Target, protein GrpE from a Tissierellia bacterium: MPKKKHEPDIEDTQVDDTETNEQTEDVIEQPDPLKELTDENDKLKDQLLRAQAELQNYRKRVEREKNDIYRFANEKYLSDFLNVVDTIDRAKIMMIDTTDTVTVSDGIELIQKQINEFLDRQGVKAITALDQPFDHNLHHAVLSEESDKGEGIVLEELQKGYTLNDKILRPSMVKVSK

Starting design, a 73-residue minibinder: SSEYEEFLKSKGFSPEEIDILLKIAEAGSKIFKGNYNYDDIDNFIEKIEDLAEKGDYKALIALLQLIVKILKQ

Predicted structure:
Amino acid sequence: MPKKKHEPDIEDTQVDDTETNEQTEDVIEQPDPLKELTDENDKLKDQLLRAQAELQNYRKRVEREKNDIYRFANEKYLSDFLNVVDTIDRAKIMMIDTTDTVTVSDGIELIQKQINEFLDRQGVKAITALDQPFDHNLHHAVLSEESDKGEGIVLEELQKGYTLNDKILRPSMVKVSK
Amino acid sequence: SSEYEEFLKSKGFSPEEIDILLKIAEAGSKIFKGNYNYDDIDNFIEKIEDLAEKGDYKALIALLQLIVKILKQ
Repeated sequence: MPKKKHEPDIEDTQVDDTETNEQTEDVIEQPDPLKELTDENDKLKDQLLRAQAELQNYRKRVEREKNDIYRFANEKYLSDFLNVVDTIDRAKIMMIDTTDTVTVSDGIELIQKQINEFLDRQGVKAITALDQPFDHNLHHAVLSEESDKGEGIVLEELQKGYTLNDKILRPSMVKVSK
Repeated sequence: SSEYEEFLKSKGFSPEEIDILLKIAEAGSKIFKGNYNYDDIDNFIEKIEDLAEKGDYKALIALLQLIVKILKQ
């Protein structure tokens, strides 16, 4: 009785194992074509594995280089952004000297808060300098002045210094006692 | 005209100044919201430094006040 139609496993490469031991070309002194194809297949597999490993190593290197580029660019822009921070601090000082008014000063303080929150999210922290012992790792002395506070004390912070993730982004520019 | 345009008009800025200040205030607001790219940072830094160099503190203060208004929305 007819018909019974199983859907064969079309993917089955083992059906193609018919190429195995049924070859009859065994009387030739030279390597047979099956051995040459098998050796070439093994060579190609090894090349594929090496290419895959090289690609994976390349991808890892590219990802690291991309992250380094982003980190370096971010440090540069944060350093440049400190000029904006200084400008806003100066603008607030100038407004304190005017007769106009609590409302404008409150607006500036709000933006200063937003700036400080932005810097904190980036890992940027102000260096403590005023009234501290001078520290050549954190401070750059640009002026000195006699004082009754003793020798080697930061008397005035002329420009705020900052760190980025505990690395110096810029030192504090200070006046020190002598 | 938007609320922000009217604010800048009340401060006496020209239409050309208003257009520039609005663009920079939007860039600044993106920075402080944490939704920015480096063009936003570059544009904001460039304009702030330009205003400071020229001593245009009226425009600088108006720009900062505008950013605060945007952030409070």

The site is a helical, largely hydrophobic surface of GrpE. In the starting complex, binder helix 2 meets target I111, Q114, I115, F118 and R121, and the following loop also reaches F118. Helix 3 lies along the stretch from N74 to T87, and helix 4 covers residues from T87 to Q114. Throughout, residues numbered 74 or higher belong to the target, and lower numbers to the binder. All structures and binding changes are computed predictions, and none has been checked by measurement.

## Mutant 1

The Y36F, I41M, V68I variant is predicted to be a better binder than the starting design. In the loop, F36 keeps target F118 and adds Y77. On helix 3, I41 only grazes Y77, whereas the longer, flexible M41 reaches Y77, F81 and F118. On helix 4, I68 meets L110 and I111 as valine did. Fuller coverage of the target's aromatic patch may outweigh the contacts lost by D42, L60 and K72, although no mutation is isolated. All three are carried forward.

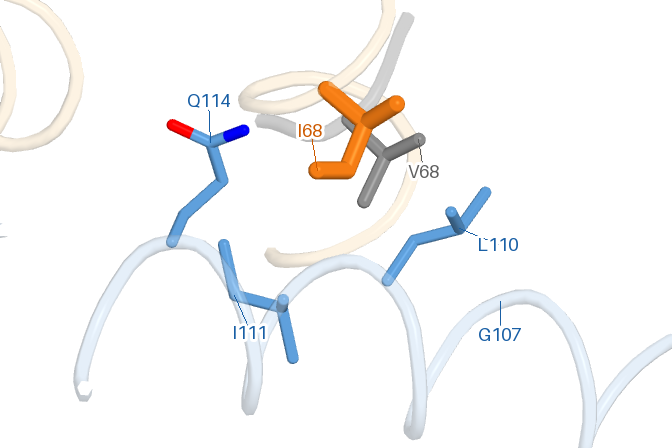
V68I beside target G107, L110, I111 and Q114, with the old side chain gray, the new one orange and target residues blue. In every panel, a dashed line is a polar contact in that particular model; a bond that most other predictions lack is treated as absent in the text.

## Mutant 2

Together, F36M, F44M and I45S seem to hurt predicted binding greatly. F36 contacts target Y77 and F118, while on helix 3 F44 meets F81 and I45 meets D80, F81 and V84. The mutant cannot be placed reliably. Removing two rings and introducing a small polar serine plausibly strips too much hydrophobic surface.

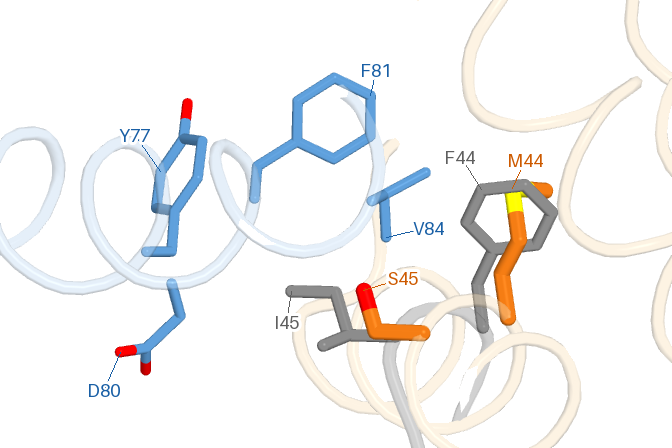
I45S and F44M, laid onto the earlier pose, with target Y77, D80, F81 and V84.

## Mutant 3

Model output for I31V: plainly impaired binding to the target. Valine, one carbon smaller, keeps this helix 2 position against target F118, but M41 loses F81. D42, L60 and K72 regain contacts, so the contacts alone do not explain the decline. Looser packing around the aromatic patch is one possibility.

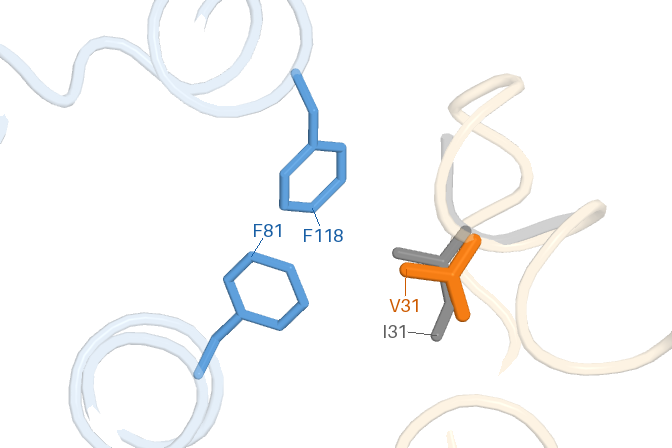
I31V with target F81 and F118.

## Mutant 4

The I48L variant is expected to engage the target far less strongly than the running best does. I48, on helix 3, rests against target V84 and T87, and with leucine no dependable pose emerges. The two side chains are isomers, which suggests that exact shape matters here beyond hydrophobicity.

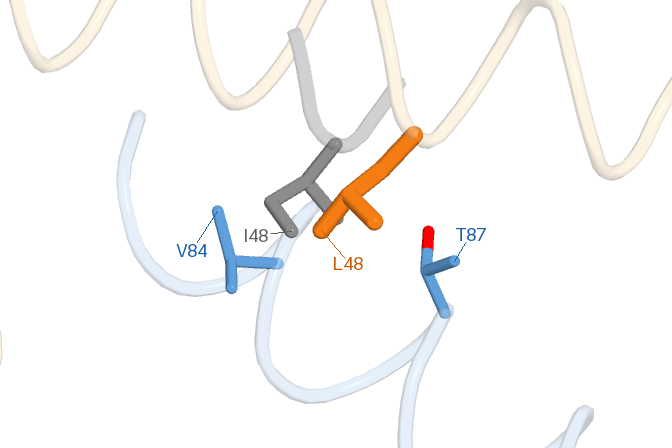
I48L with target V84 and T87.

## Mutant 5

If F32Y is introduced, the predicted result is a large impairment. F32, on helix 2, lies against target I111 and I115, and its backbone hydrogen-bonds to R121. The tyrosine mutant has no trustworthy placement, perhaps because its hydroxyl adds both length and polarity in a tight, nonpolar spot.

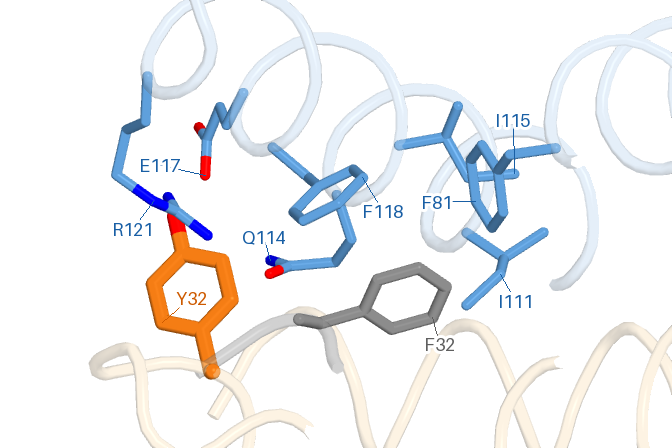
F32Y, laid onto the earlier pose, with target F81, I111, I115, F118 and R121 among the residues drawn.

## Mutant 6

The A52I variant is modelled as a far worse binder than the running best. A52, on helix 3, touches target T87, and the mutant's position on the target is unresolved. A bulky, branched side chain may not fit while the binder sits in its present orientation.

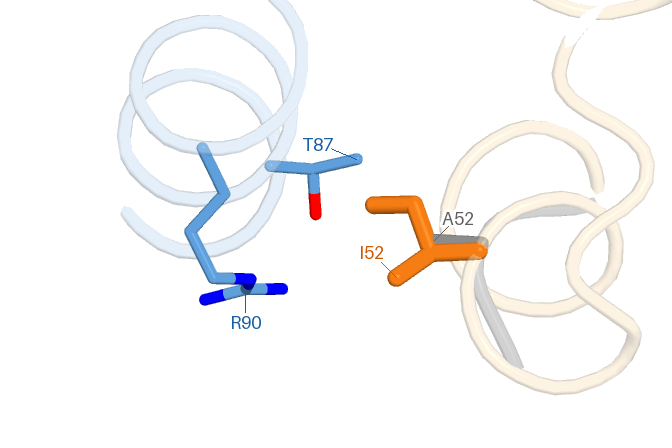
A52I, laid onto the earlier pose, with target T87 and R90.

## Mutant 7

The combination of I31L, F44S, I48R and L60Y seems to hurt computed binding severely. I31 meets target F118, F44 meets F81, I48 meets V84 and T87, and L60 on helix 4 skims T87 and A91. No reliable complex is obtained. Serine and arginine probably suit these hydrophobic positions poorly, but the four effects cannot be separated.

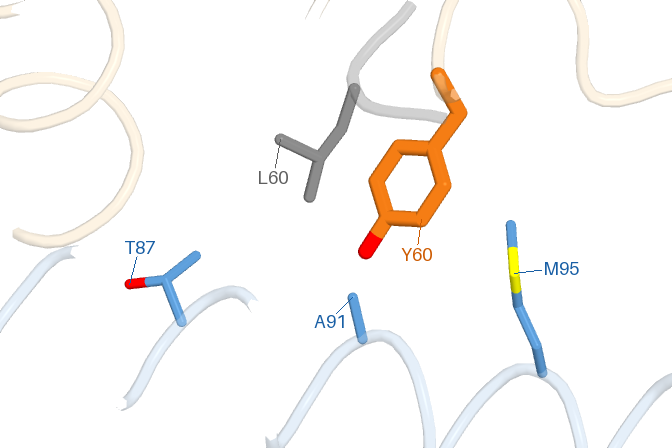
L60Y with target T87, A91 and M95.

## Mutant 8

Model output for L60Q: greatly impaired binding, with no credible pose. L60 makes only glancing contact with target T87 and A91, too little to explain the loss. Leucine may also support the binder's own helix packing, which polar glutamine could disturb.

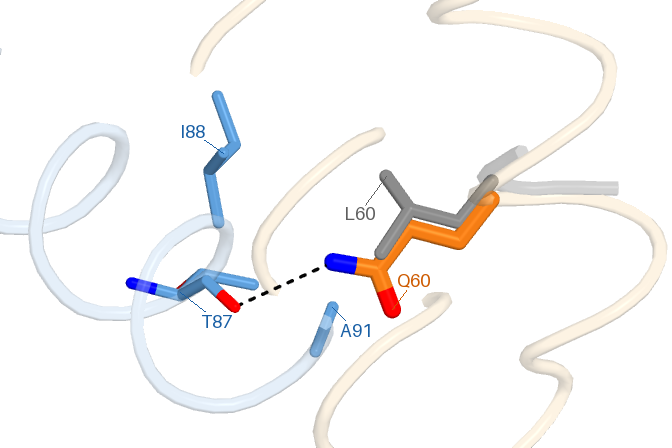
L60Q with target T87, I88 and A91.

## Mutant 9

The F32L variant is predicted to engage the target far more strongly than the running best does. L32 gives up target I111, keeps I115 and the backbone hydrogen bond to R121, and gains Q114 and F118. Binder D42 also returns to Y77. A smaller, aliphatic side chain apparently nests here better than a flat ring. F32L joins the running best.

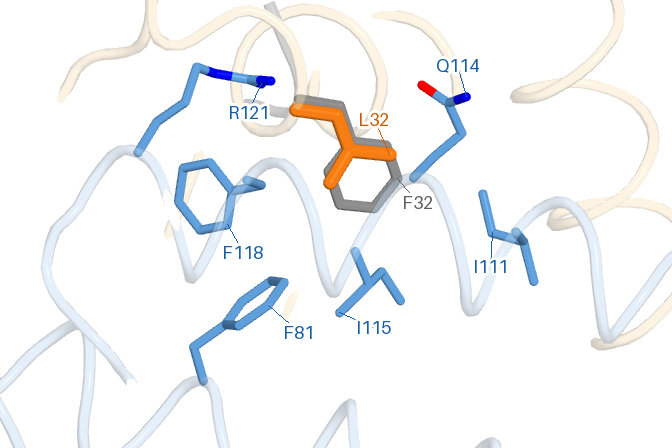
F32L with target F81, I111, Q114, I115, F118 and R121.

## Mutant 10

If L32Q, Y38Q, I45F and A52Y are introduced, the forecast is a large impairment. L32 contacts target Q114, I115 and F118. On helix 3, Y38 meets Y77, I45 spans D80, F81 and V84, and A52 lies just within reach of T87. The mutant's pose is uncertain. The glutamines may weaken nonpolar contacts while the new rings crowd helix 3.

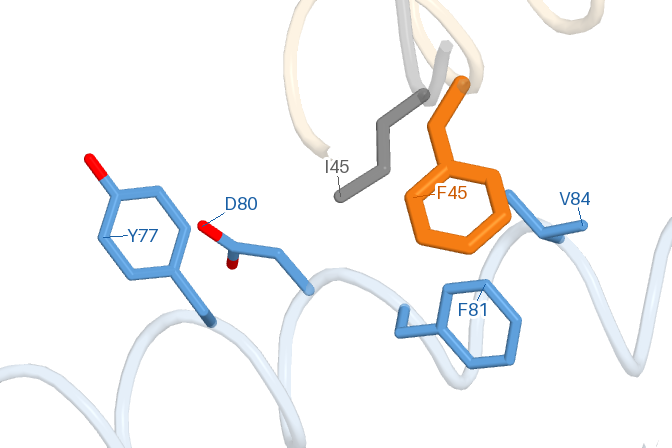
I45F, laid onto the earlier pose, with target Y77, D80, F81 and V84.

## Mutant 11

The L32A, I48L, I61N, I67T variant is computed to be a far worse binder than the running best, and it cannot be docked convincingly. Alanine removes most of the side chain facing target I115 and F118. On helix 4, polar residues replace the isoleucines against M95 and I111. I48L was already damaging alone, so little can be inferred about the others.

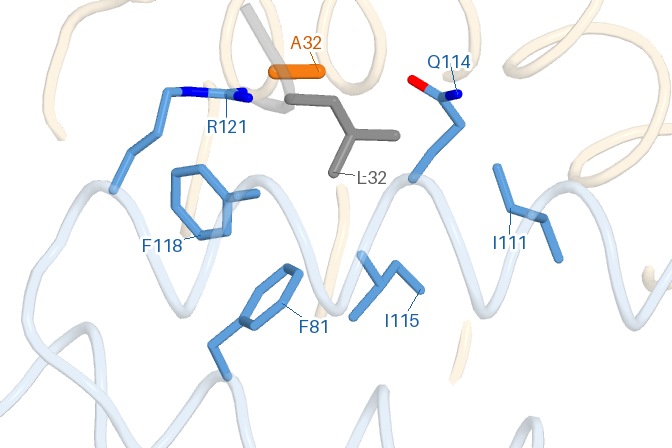
L32A, laid onto the earlier pose, with target I111, Q114, I115, F118 and R121 among the residues drawn.

## Mutant 12

Combined, I31V, I45T and A52I seem to hurt predicted binding badly. The binder shifts. Position 31 moves from target F81 and F118 to F81 and V84, position 45 from D80, F81 and V84 to V84 and T87, and position 52 from the edge of T87 to A91 and M94. Y38 gains a hydrogen bond to D80 and F36 gains Y77. However, F36 loses F118, and L32 loses Q114 and its bond to R121. Releasing this end of the site may cost more than the new contacts return.

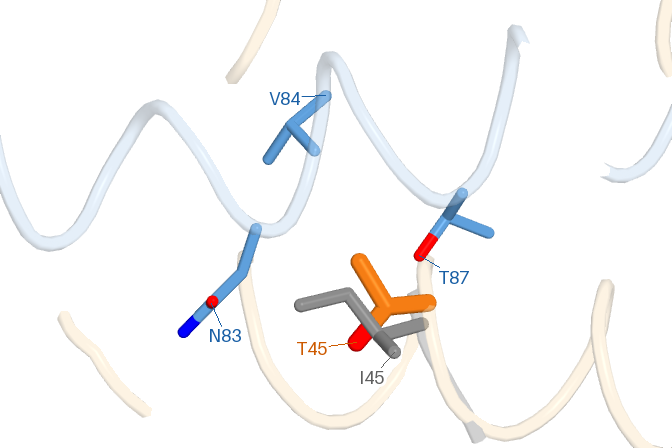
I45T, with the old binder laid onto the new pose, beside target N83, V84 and T87.

## Mutant 13

Model output for A52I, I61A, I67T and I68P together: plainly improved binding. The pose shifts, and I52 reaches target A91 and M94 where alanine only brushed T87. A61 retains faint contact with M95 and V104, T67 keeps I111, and P68 keeps L110 and I111. F36 gains N74, Y77 and L78, while the I31–F118, D42–Y77 and F44–F81 contacts disappear.

Unlike in mutant 12, L32 keeps its bond to R121 and F36 stays on F118. The smaller helix 4 residues, perhaps with a proline-induced bend, may let the binder settle so that I52 fits, but no mutation can be credited individually. All four are carried forward.

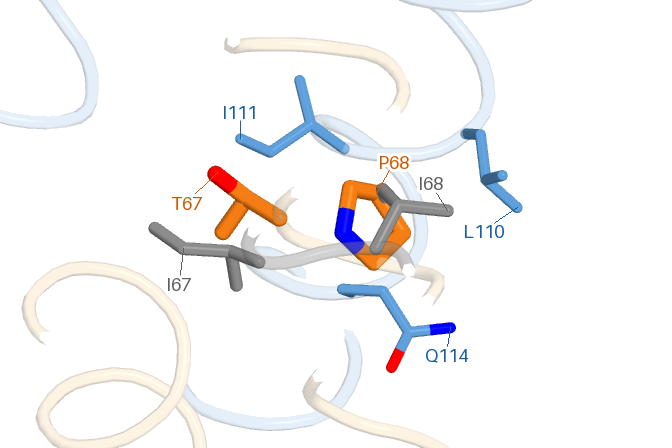
I68P and I67T with target L110, I111 and Q114.

## Mutant 14

The I31M, M41Y, I48H, Y57L variant is expected to engage the target far less strongly than the running best does. I31 meets target F81, M41 spans Y77, D80, F81 and V84, I48 meets T87, and Y57 on helix 4 covers M94 and M95. No clear binding mode remains. Rigid, more polar rings at 41 and 48 may fit poorly where aliphatic chains sat.

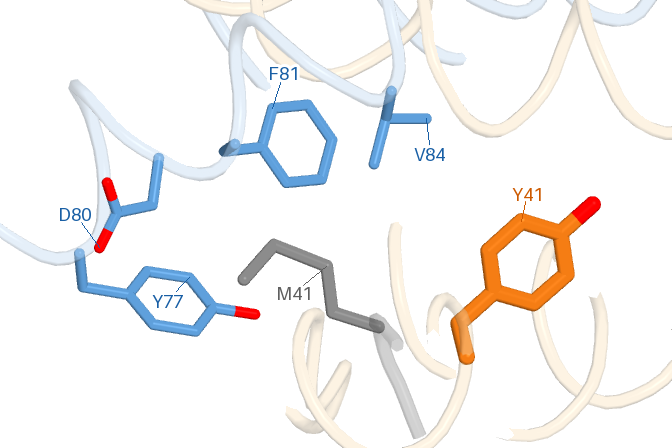
M41Y, laid onto the earlier pose, with target Y77, D80, F81 and V84.

## Mutant 15

If L32F, F36Y, I48L and E49F are introduced, the predicted verdict is a large impairment, with no reliable placement. The first two restore the starting residues, one against target Q114 and I115 and the other among N74, Y77, L78, F118 and Q122. I48L repeats an unfavorable change, and E49F removes the charge that pairs helix 3 with target R90. Any of these could contribute.

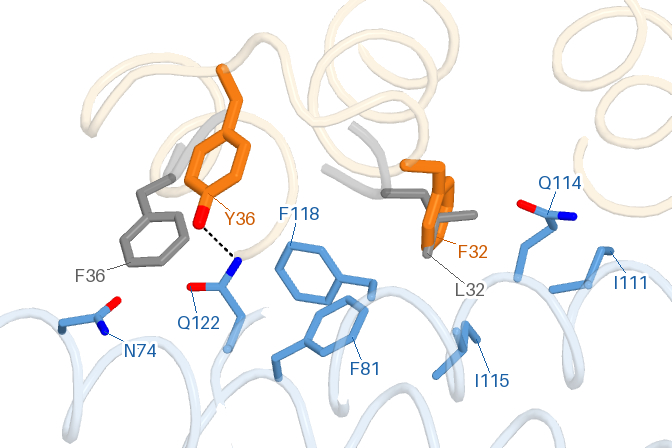
L32F and F36Y with target N74, Q114, I115, F118 and Q122 among the residues drawn.

## Mutant 16

The I31F, Y38V, M41I, Y57L variant is predicted to be a far worse binder than the running best. F31 still meets target F81, and L57 keeps M94 while trading M95 for T98. V38 loses tyrosine's contacts with Y77 and D80, including the hydrogen bond. I41 merely skims Y77 and V84, where methionine also covered D80 and F81. F36 loses L78 and I45 loses N83. The shorter helix 3 side chains probably leave this face underfilled.

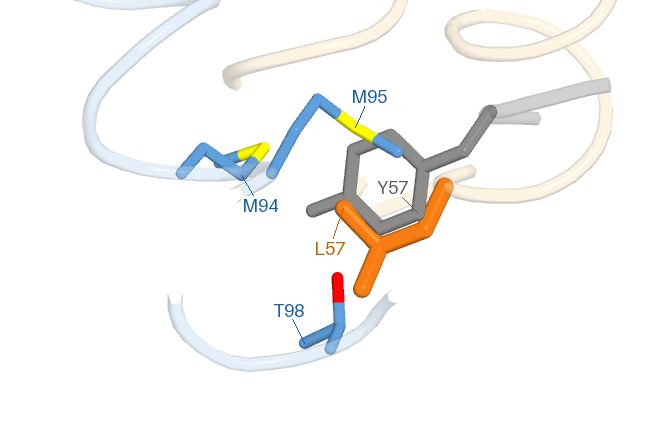
Y57L with target M94, M95 and T98.

## Mutant 17

As a set, N37K, Y38Q, I48V and P68K seem to hurt modelled binding greatly. N37, in the loop, lightly touches target Y77, Y38 engages Y77 and D80, I48 meets T87, and P68 meets L110 and I111. The mutant yields no dependable complex. Losing the Y38 ring, shrinking I48 and placing a charge beside hydrophobic residues are all possible causes.

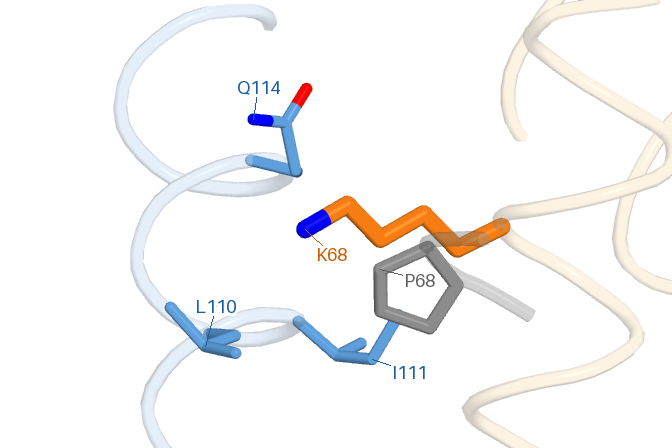
P68K with target L110, I111 and Q114.

## Final design and site preferences

Mutant 13 is the best design overall and is predicted to bind far better than the start, with a confidently modelled interface. It carries F32L, Y36F, I41M, A52I, I61A, I67T and V68P.

Final sequence: SSEYEEFLKSKGFSPEEIDILLKIAEAGSKILKGNFNYDDMDNFIEKIEDLIEKGDYKALAALLQLTPKILKQ

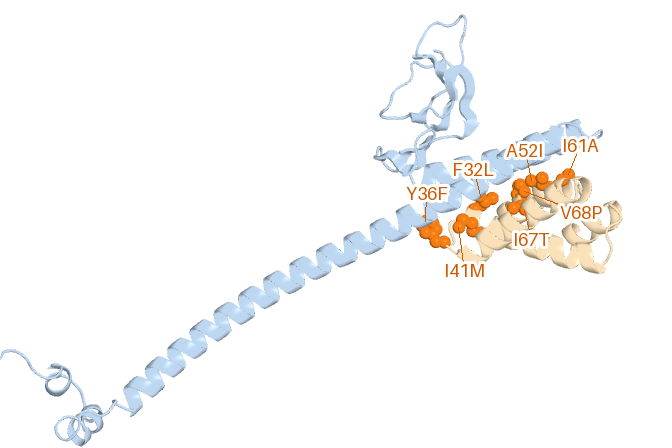
The final complex, with the target pale blue, the binder pale orange and side chains that differ from the start as orange spheres.

The predictions favor a hydrophobic binder face with closely matched side-chain shapes. The clearest preferences, each tested alone, are leucine over an aromatic ring at 32 beside target Q114 and I115, isoleucine over leucine at 48 against T87, isoleucine over valine at 31, and leucine over glutamine at 60.

Evidence from combined mutations favors F36 and M41 against the target's Y77, F81 and F118 patch, with hydrophobic F44 and I45 over V84. I52 and Y57 cover the region around M94, although I52 is favored only in a design that also has the smaller A61, T67 and P68 on helix 4. The best model also keeps polar links from Y38 to D80, from E49 to R90 and from the L32 backbone to R121, none tested in isolation.

The predictions argue against polar or charged replacements at 32, 44, 45, 48 and 60, against shortening Y38 or M41, and against shifts that release both F118 and R121.